The surface this binder covers is a mixed one: an exposed helix lined with small alanines and polar glutamines, a second helix carrying acidic residues around an exposed phenylalanine, and neighboring strands rich in arginine. It belongs to a PAS domain-containing protein from Ferrovibrio, and PAS domains are widespread sensory and protein-interaction modules. The binder is a minibinder of 68 residues. All structures and binding outcomes described here are calculated, not measured, and only experiments could confirm them.

Target sequence: MTFSPARHLVPLLRPPQANLDAAQAARHQAHYGLVRDFLDYYISIHPGDALPTRTVFDPTAIPRLLPNLVLAEVVHQPDIARPRFRIKVAGDEVVQAMRMPLNGRFLDEIANTNEPTARFPIETRHSVVENGCLIYRRGQPRMRFSLDYAEVEYVHCPLAEDGVTVDHIVSIIYYKALETVTG

Starting binder sequence: MRKSALDRLLDFLEEEGEEVEISVVRGGNPQYVFVKIIDSNGNEWLIFAPASELREALRRRKIRVLLA

Folding the sequences together gives this model.
Amino acid sequence: MTFSPARHLVPLLRPPQANLDAAQAARHQAHYGLVRDFLDYYISIHPGDALPTRTVFDPTAIPRLLPNLVLAEVVHQPDIARPRFRIKVAGDEVVQAMRMPLNGRFLDEIANTNEPTARFPIETRHSVVENGCLIYRRGQPRMRFSLDYAEVEYVHCPLAEDGVTVDHIVSIIYYKALETVTG
Amino acid sequence: MRKSALDRLLDFLEEEGEEVEISVVRGGNPQYVFVKIIDSNGNEWLIFAPASELREALRRRKIRVLLA
């Protein structure tokens, strides 16, 4: 057995065990059950010494979470130092929240270029790739769908087929609807 | 160009005019910290960072950090 060609000179900034610790911390922080349930699954497939692979990530194990799931491919281009993110799978709740088709599209193509916050979803994915570590957020929506929702809660979690080099980001995104006043 | 993920998030929040509260929550590995950031609107962020990365990010910004 020879060296894997996936072993790079660009080391992971954080060991994979740090991501497992981060997932457990995010699980403790998470307010909504859908996000907690996703993190429980993600933790269950996380090796101690490597990042989870896309191959091990099995959507059929979490069917109730699929409407809120996003899987993005990390796409490297020779002339660009930072990767792009192509949406491979987006659940129906995410598509409904964005009010547009997502599958097959690059995140930089669907961002609102007229808003200062349009770079935020891309920058957070860059941090996941560069650090090999998930990001958690709960707060006000910052995309154009903010008028329909009171709050969002999400994680962006790395997947790496070689256990080190992030090649996909899997996300769960919970949208808390604005409550209608009755009476 | 050499900005960390934490630097980029803090830059973004500063561009939005947000005041932020930063607290450190440690995990099982002492070389890394969980950085909890709460902005003035109550948004919560949890980002995992090397302790050195946090020190560099704070040094560059001259920001006072409230330690919990």

In the starting model, the binder lays helix 1 and two strands against this surface. From helix 1, A5 rests on target S127, R8 pairs with the acidic E123 and E130 while sitting uncomfortably near R82, and L9 and F12 cover F120. Strand 3 contributes W45, L46, I47 and F48, whose nonpolar side chains meet target residues including F120, A25, I135 and A18. On strand 2, F34 lies over D21, A22 and A25, and D39 forms a salt bridge with R142. Each candidate below is compared with the parent sequence, meaning the best design so far.

The first candidate carries three mutations, N29→H, N43→H and F48→E. It is predicted to bind more weakly, so the parent sequence stays. In the parent, N29 lightly touches target P15 and D21, N43 hydrogen-bonds to R137 and to the backbone of Q140, and F48 sits against A18, A22 and C133. The model cannot settle on a placement for the candidate, so its new contacts cannot be read. A charged glutamate facing the largely nonpolar surroundings of F48 is a likely contributor, though the three mutations are not separated.

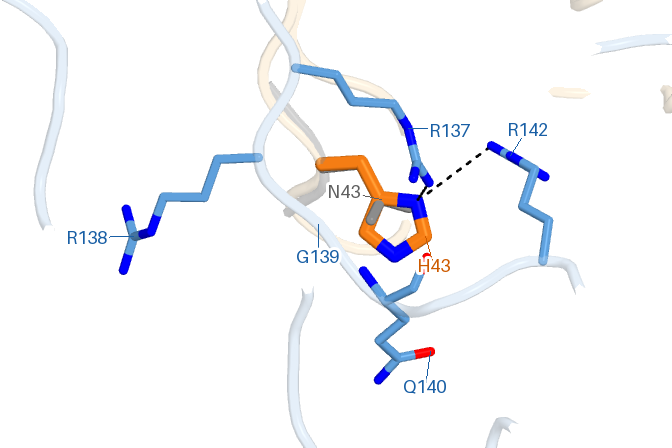
Close-up of N43→H, with the old side chain in gray, the new one in orange, and target residues R137, R138, G139, Q140 and R142 in blue. In every panel, a dashed line is a polar contact in that particular model; the description keeps to bonds found in a majority of the models.

The next candidate combines A5→R on helix 1 with E53→Q on helix 2. It ranks worse than the parent sequence and is set aside. A5 is a small side chain resting on target S127, while E53 only grazes N131. The mutations swap a compact neutral group for a long, positively charged one, and an acid for its neutral counterpart. Again the model finds no dependable placement, and the parent's contacts alone do not explain the result.

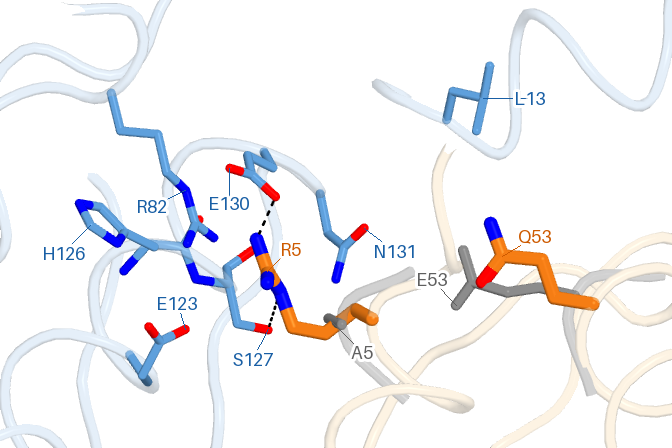
Close-up of A5→R and E53→Q, with target residues L13, R82, E123, H126, S127, E130 and N131.

At the same helix position, A5→G is now paired with A49→I on strand 3. The change is predicted to be deleterious, and the parent sequence is kept. Glycine has no side chain with which to touch S127, so losing A5's small contact may contribute. A49 has no lasting contact with the target in the parent, which leaves the isoleucine's role unclear. The model's placement of this candidate is also unreliable.

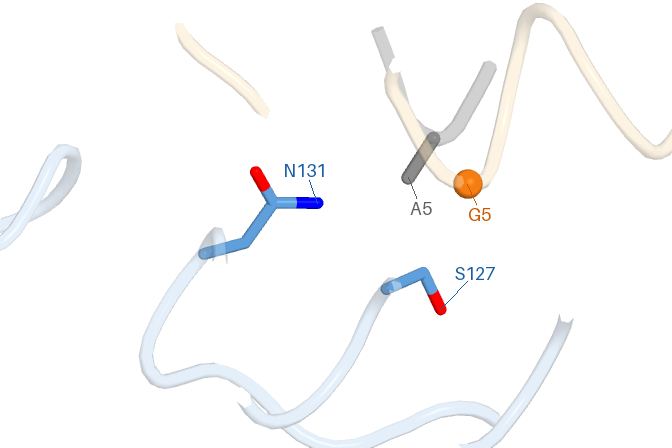
Close-up of A5→G, laid onto the pose of the earlier design, with target residues S127 and N131.

Three mutations come together here: A5→H on helix 1, G27→K on strand 1 and P50→Y at the end of strand 3. The candidate is predicted to bind more tightly and becomes the new parent sequence. H5 still rests on target S127, K27 finds no lasting partner, and Y50 touches L13 only lightly, as P50 did. Elsewhere, the binder's Y32 gains a hydrogen bond to D21. That extra polar contact may help, but the contacts do not show which mutation deserves credit.

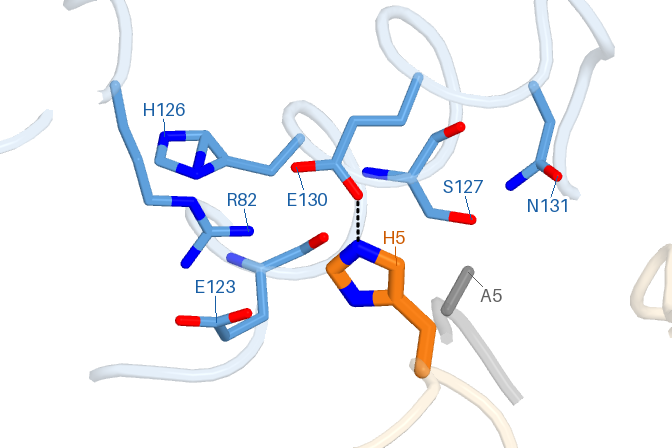
Close-up of A5→H, with target residues R82, E123, H126, S127, E130 and N131.

The following candidate has K36→R on strand 2 and N43→G on strand 3. Its modelled interaction gets stronger, and both mutations are carried forward. K36 merely grazes target Q29, whereas R36 lies firmly against it. N43 gives up its contact with G139 and its hydrogen bond to the backbone of Q140; G43 only skims R138 and G139. At the same time H5 gains a hydrogen bond to E123, R8 presses on E123, and N41 reaches Q140. The larger arginine's fuller contact with Q29 could be part of the gain, but the two mutations are not tested apart.

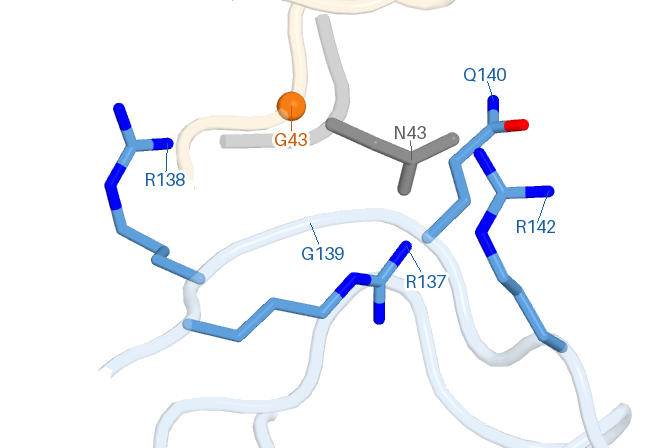
Close-up of N43→G, with target residues R137, R138, G139, Q140 and R142.

A single mutation, E44→T on strand 3, defines this candidate. It is expected to enhance affinity, and T44 enters the parent sequence. What makes this instructive is what disappears: E44 has a salt bridge with target R138 and a hydrogen bond to Q29, and T44 has neither. It rests on Q29 instead and keeps the backbone pairing with R138. Y50 also loses its contacts with L13. Because the mutation stands alone, the predicted gain belongs to it, yet the listed contacts do not explain it. Counting charge pairs would have pointed the other way.

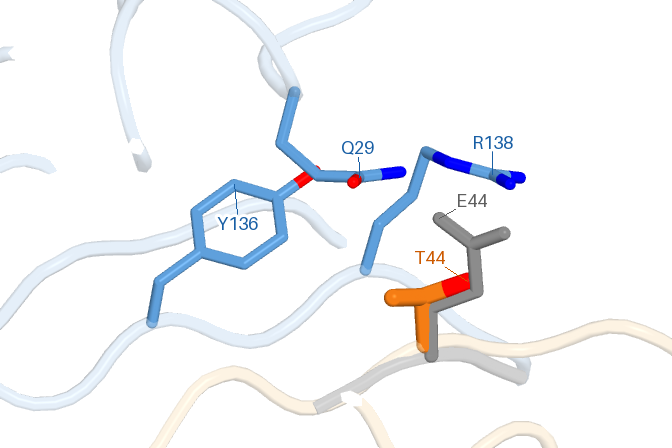
Close-up of E44→T, with target residues Q29, Y136 and R138.

Two helix 1 mutations, R8→Y and L13→T, make up the next candidate. It is predicted to bind much more weakly, so the parent sequence stands. R8 has a salt bridge with target E123, despite its uneasy closeness to R82. Y8 touches more residues, with hydrogen bonds to R82 and E130, but it cannot supply a positive charge to E123, a plausible part of the loss. T13 gives up L13's light touch on R142. The whole pose also shifts, and H5 trades its contacts with H126 and E130 for a hydrogen bond to S127, so the cause cannot be pinned to one position.

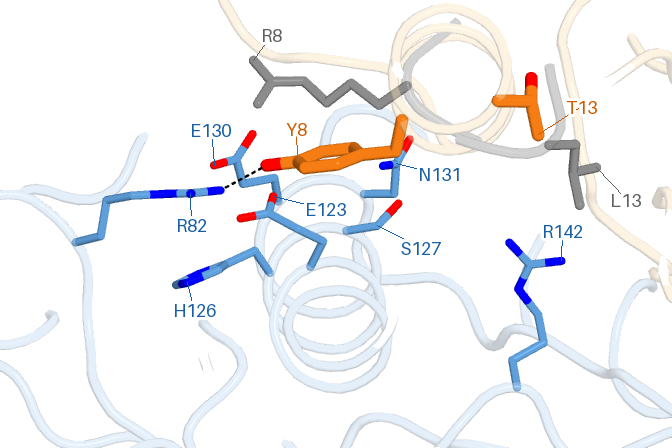
Close-up of R8→Y and L13→T, with target residues R82, E123, H126, S127, E130, N131 and R142.

F12→M on helix 1 is tried with G43→E on strand 3. The pair is predicted to be neutral overall, and the parent sequence is retained. F12 lies on target F120 and R142; M12 keeps F120, leaves R142 and reaches R119 and E123. E43 adds salt bridges with R137 and R142 where G43 only skims the surface. L13 and E16 gain contact with F120, E15 pairs with R119, and N41 loses Q140. Gains and losses may simply offset one another, so more contacts do not translate into a better prediction.

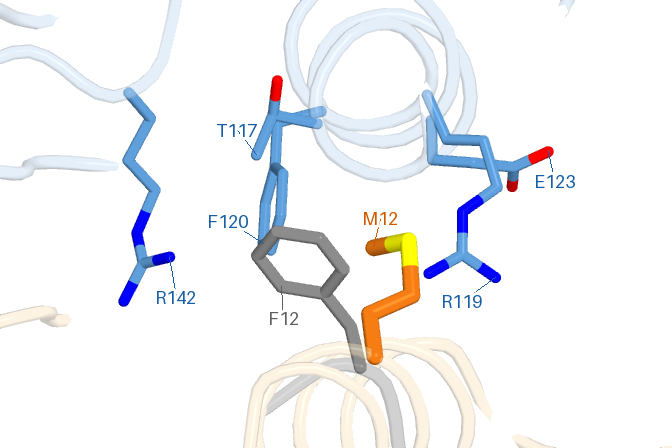
Close-up of F12→M, with target residues T117, R119, F120, E123 and R142.

This candidate joins R36→N on strand 2 to Y50→L on strand 3. It ranks worse, and neither mutation is kept. N36 preserves the hydrogen bond that R36 makes to target Q29. Y50, which lies against R14 in the parent, becomes a leucine that only brushes P11 and L13. T44 also loses Q29, and W45 loses T124. Replacing the broad aromatic ring with a smaller side chain may weaken this edge, although N36 could matter too.

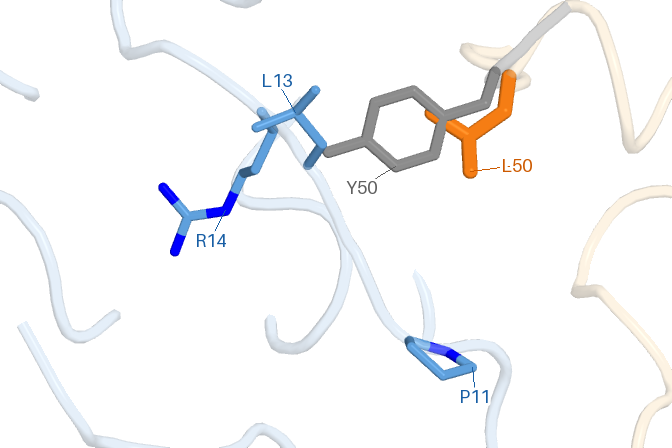
Close-up of Y50→L, with target residues P11, L13 and R14.

E16→M on helix 1 and R36→M on strand 2 arrive together. The modelled interaction becomes far weaker, and the parent sequence remains. M16 looks productive: where E16 grazes T117 and R142, it settles on target P116, T117 and F120. M36, however, only grazes Q29 and cannot replace the hydrogen bond made by R36, which may be one cost of a nonpolar side chain there. H5 also exchanges H126 and E130 for N131. These contacts do not fully account for so large a drop.

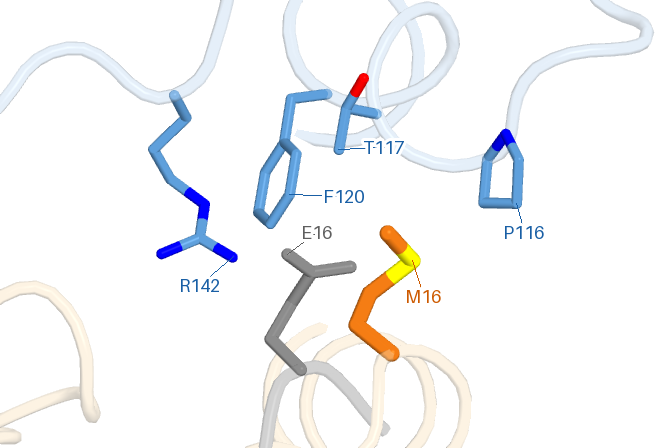
Close-up of E16→M, with target residues P116, T117, F120 and R142.

The next pair, I47→A and F48→L, trims two neighboring nonpolar side chains on strand 3. It is expected to reduce affinity severely and is not carried forward. I47 rests on target I135; A47 has no lasting contact. F48 covers A18, N131 and C133, while L48 retains A18, moves onto R14 and leaves the other two. Loss of nonpolar bulk is the likely reason, shared between the two positions. H5 also loses its contacts with H126 and E130.

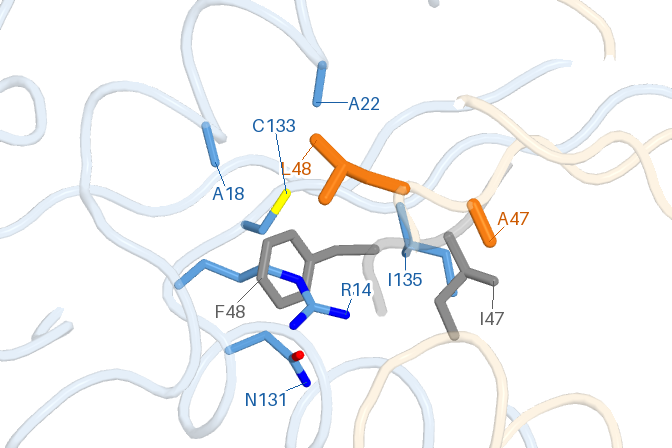
Close-up of I47→A and F48→L, with target residues R14, A18, A22, N131, C133 and I135.

Still on strand 3, one candidate carries G43→D and W45→P. It ranks far worse, leaving the parent sequence in place. W45 spreads over target F120, T124, I135 and R137, whereas G43 does little more than touch R138 and G139. Proline lacks tryptophan's large aromatic surface, a probable reason for the fall. The model gives no trustworthy placement, however, so D43's part remains unknown.

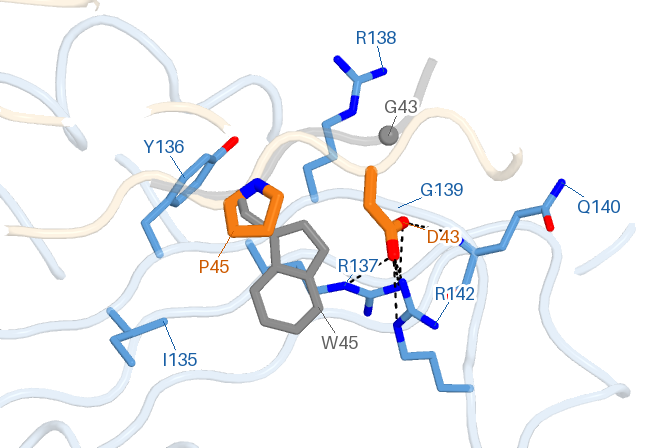
Close-up of G43→D and W45→P, with target residues I135, Y136, R137, R138, G139, Q140 and R142.

H5→Y on helix 1 is combined with D39→Y on strand 2. The candidate is predicted to bind more weakly, and the parent sequence holds. Y5 spreads over target F120, E123, T124, S127 and I135, losing H5's contacts with H126 and E130. D39 has a salt bridge with R142, while the uncharged Y39 just grazes R137 and R142. Losing that charge pair may outweigh Y5's broader contact. In addition, R2 moves near R82, bringing two positive charges together.

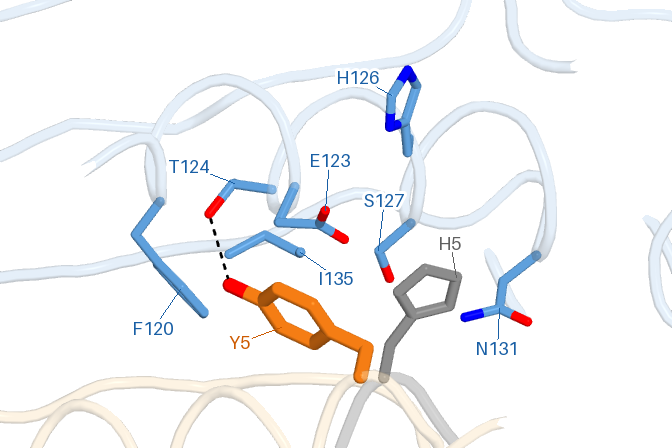
Close-up of H5→Y, with target residues F120, E123, T124, H126, S127, N131 and I135.

Strand 2 takes both mutations in this candidate, Q31→E and F34→I. It is predicted to be beneficial, and both become part of the parent sequence. Neither Q31 nor E31 has a lasting contact with the target. I34 keeps F34's contacts with D21 and A22 using a smaller nonpolar side chain, which may suit the small alanine there. Y32 now lies against D21 and T44 against Y136, although R36 loses its hydrogen bond to Q29. The benefit belongs to the pair, since neither mutation is tested alone.

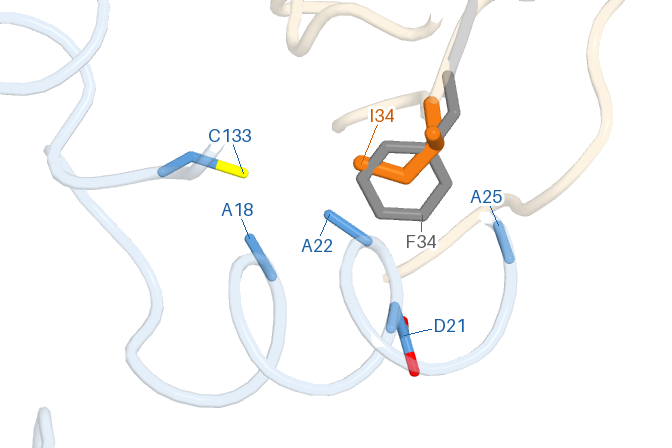
Close-up of F34→I, with target residues A18, D21, A22, A25 and C133.

Three positions change at once in H5→S, Y32→T and W45→Q. The result ranks worse, so the parent sequence is unchanged. S5 remains engaged, hydrogen-bonding to target S127, E130 and N131. T32 loses everything Y32 provides: contact with P15, A18 and D21, plus a hydrogen bond to D21. Q45 holds on to I135 and R137 but leaves F120. The loss of two aromatic side chains is a reasonable explanation, though their shares cannot be divided.

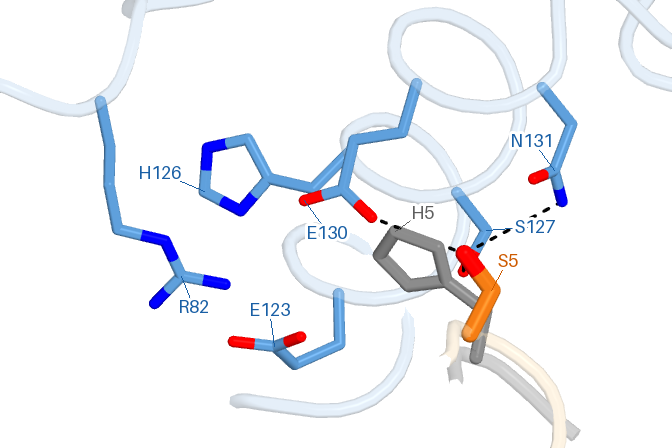
Close-up of H5→S, with target residues R82, E123, H126, S127, E130 and N131.

H5→P is tested by itself. Predicted affinity is about level with the parent sequence, which is kept. H5 hydrogen-bonds to target E123 and E130; P5 cannot replace those bonds but rests on S127, E130 and N131. R8 gains a salt bridge with E130 and E15 one with R119, while F12 exchanges R142 for E123 and R26 loses its hydrogen bond to Q24. New charge pairs may compensate for the lost bonds, suggesting that histidine is not essential here.

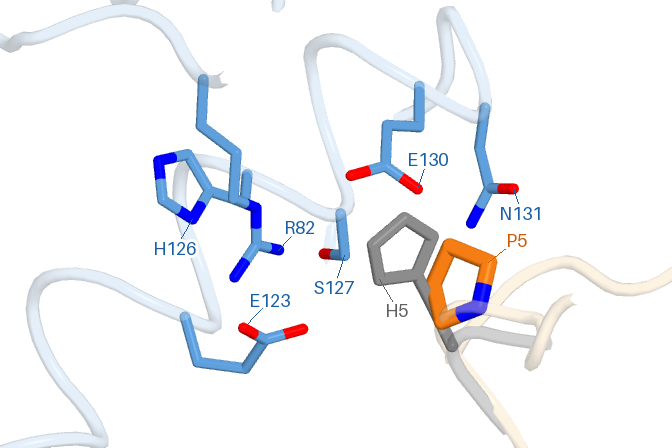
Close-up of H5→P, with target residues R82, E123, H126, S127, E130 and N131.

With all candidates compared, the best is the parent sequence that gained Q31→E and F34→I. Relative to the starting design it carries A5→H, G27→K, Q31→E, F34→I, K36→R, N43→G, E44→T and P50→Y. It is predicted to bind far more tightly than the start, and the model places it with confidence.

Best binder sequence: MRKSHLDRLLDFLEEEGEEVEISVVRKGNPEYVIVRIIDSNGGTWLIFAYASELREALRRRKIRVLLA

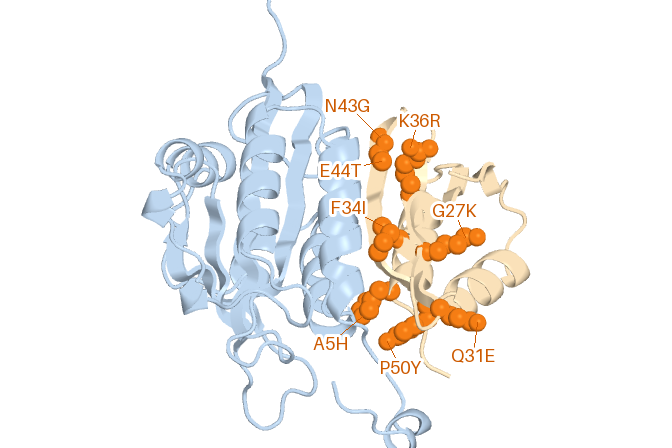
The whole final complex, with the target in pale blue, the binder in pale orange, and side chains that differ from the start shown as orange spheres.

Taken together, the predictions favor a binder with a nonpolar, partly aromatic strand 3. W45 covers target F120, I135 and R137, L46 meets the alanines A25 and A26, I47 meets I135, and F48 meets A18 and C133. Every candidate that shrinks, charges or otherwise replaces W45, I47 or F48 ranks worse, though always with other mutations present. Y32 and I34 extend this surface over A18, D21 and A22; a compact nonpolar side chain at 34 appears suitable.

Around that core, charge should match the target. Positive R8 faces E123, R26 pairs with D21, and negative E18 and D39 pair with R142. Candidates that remove the charge at R8 or D39 do worse, again in company. Yet charge pairs are not automatically useful: T44 is predicted to be better than E44 in a direct test, even without the salt bridge to R138. At position 36, arginine is the favored choice over the alternatives tried, and at 50 tyrosine is preferred to leucine, with both lessons blurred by paired mutations.

Position 5 is more forgiving, since histidine and proline come out nearly equal. At 43, glycine is a sound choice, and added contacts from glutamate bring no clear gain. What the predictions advise against is trimming the nonpolar strand, placing charge within it, or judging a mutation by its number of contacts alone.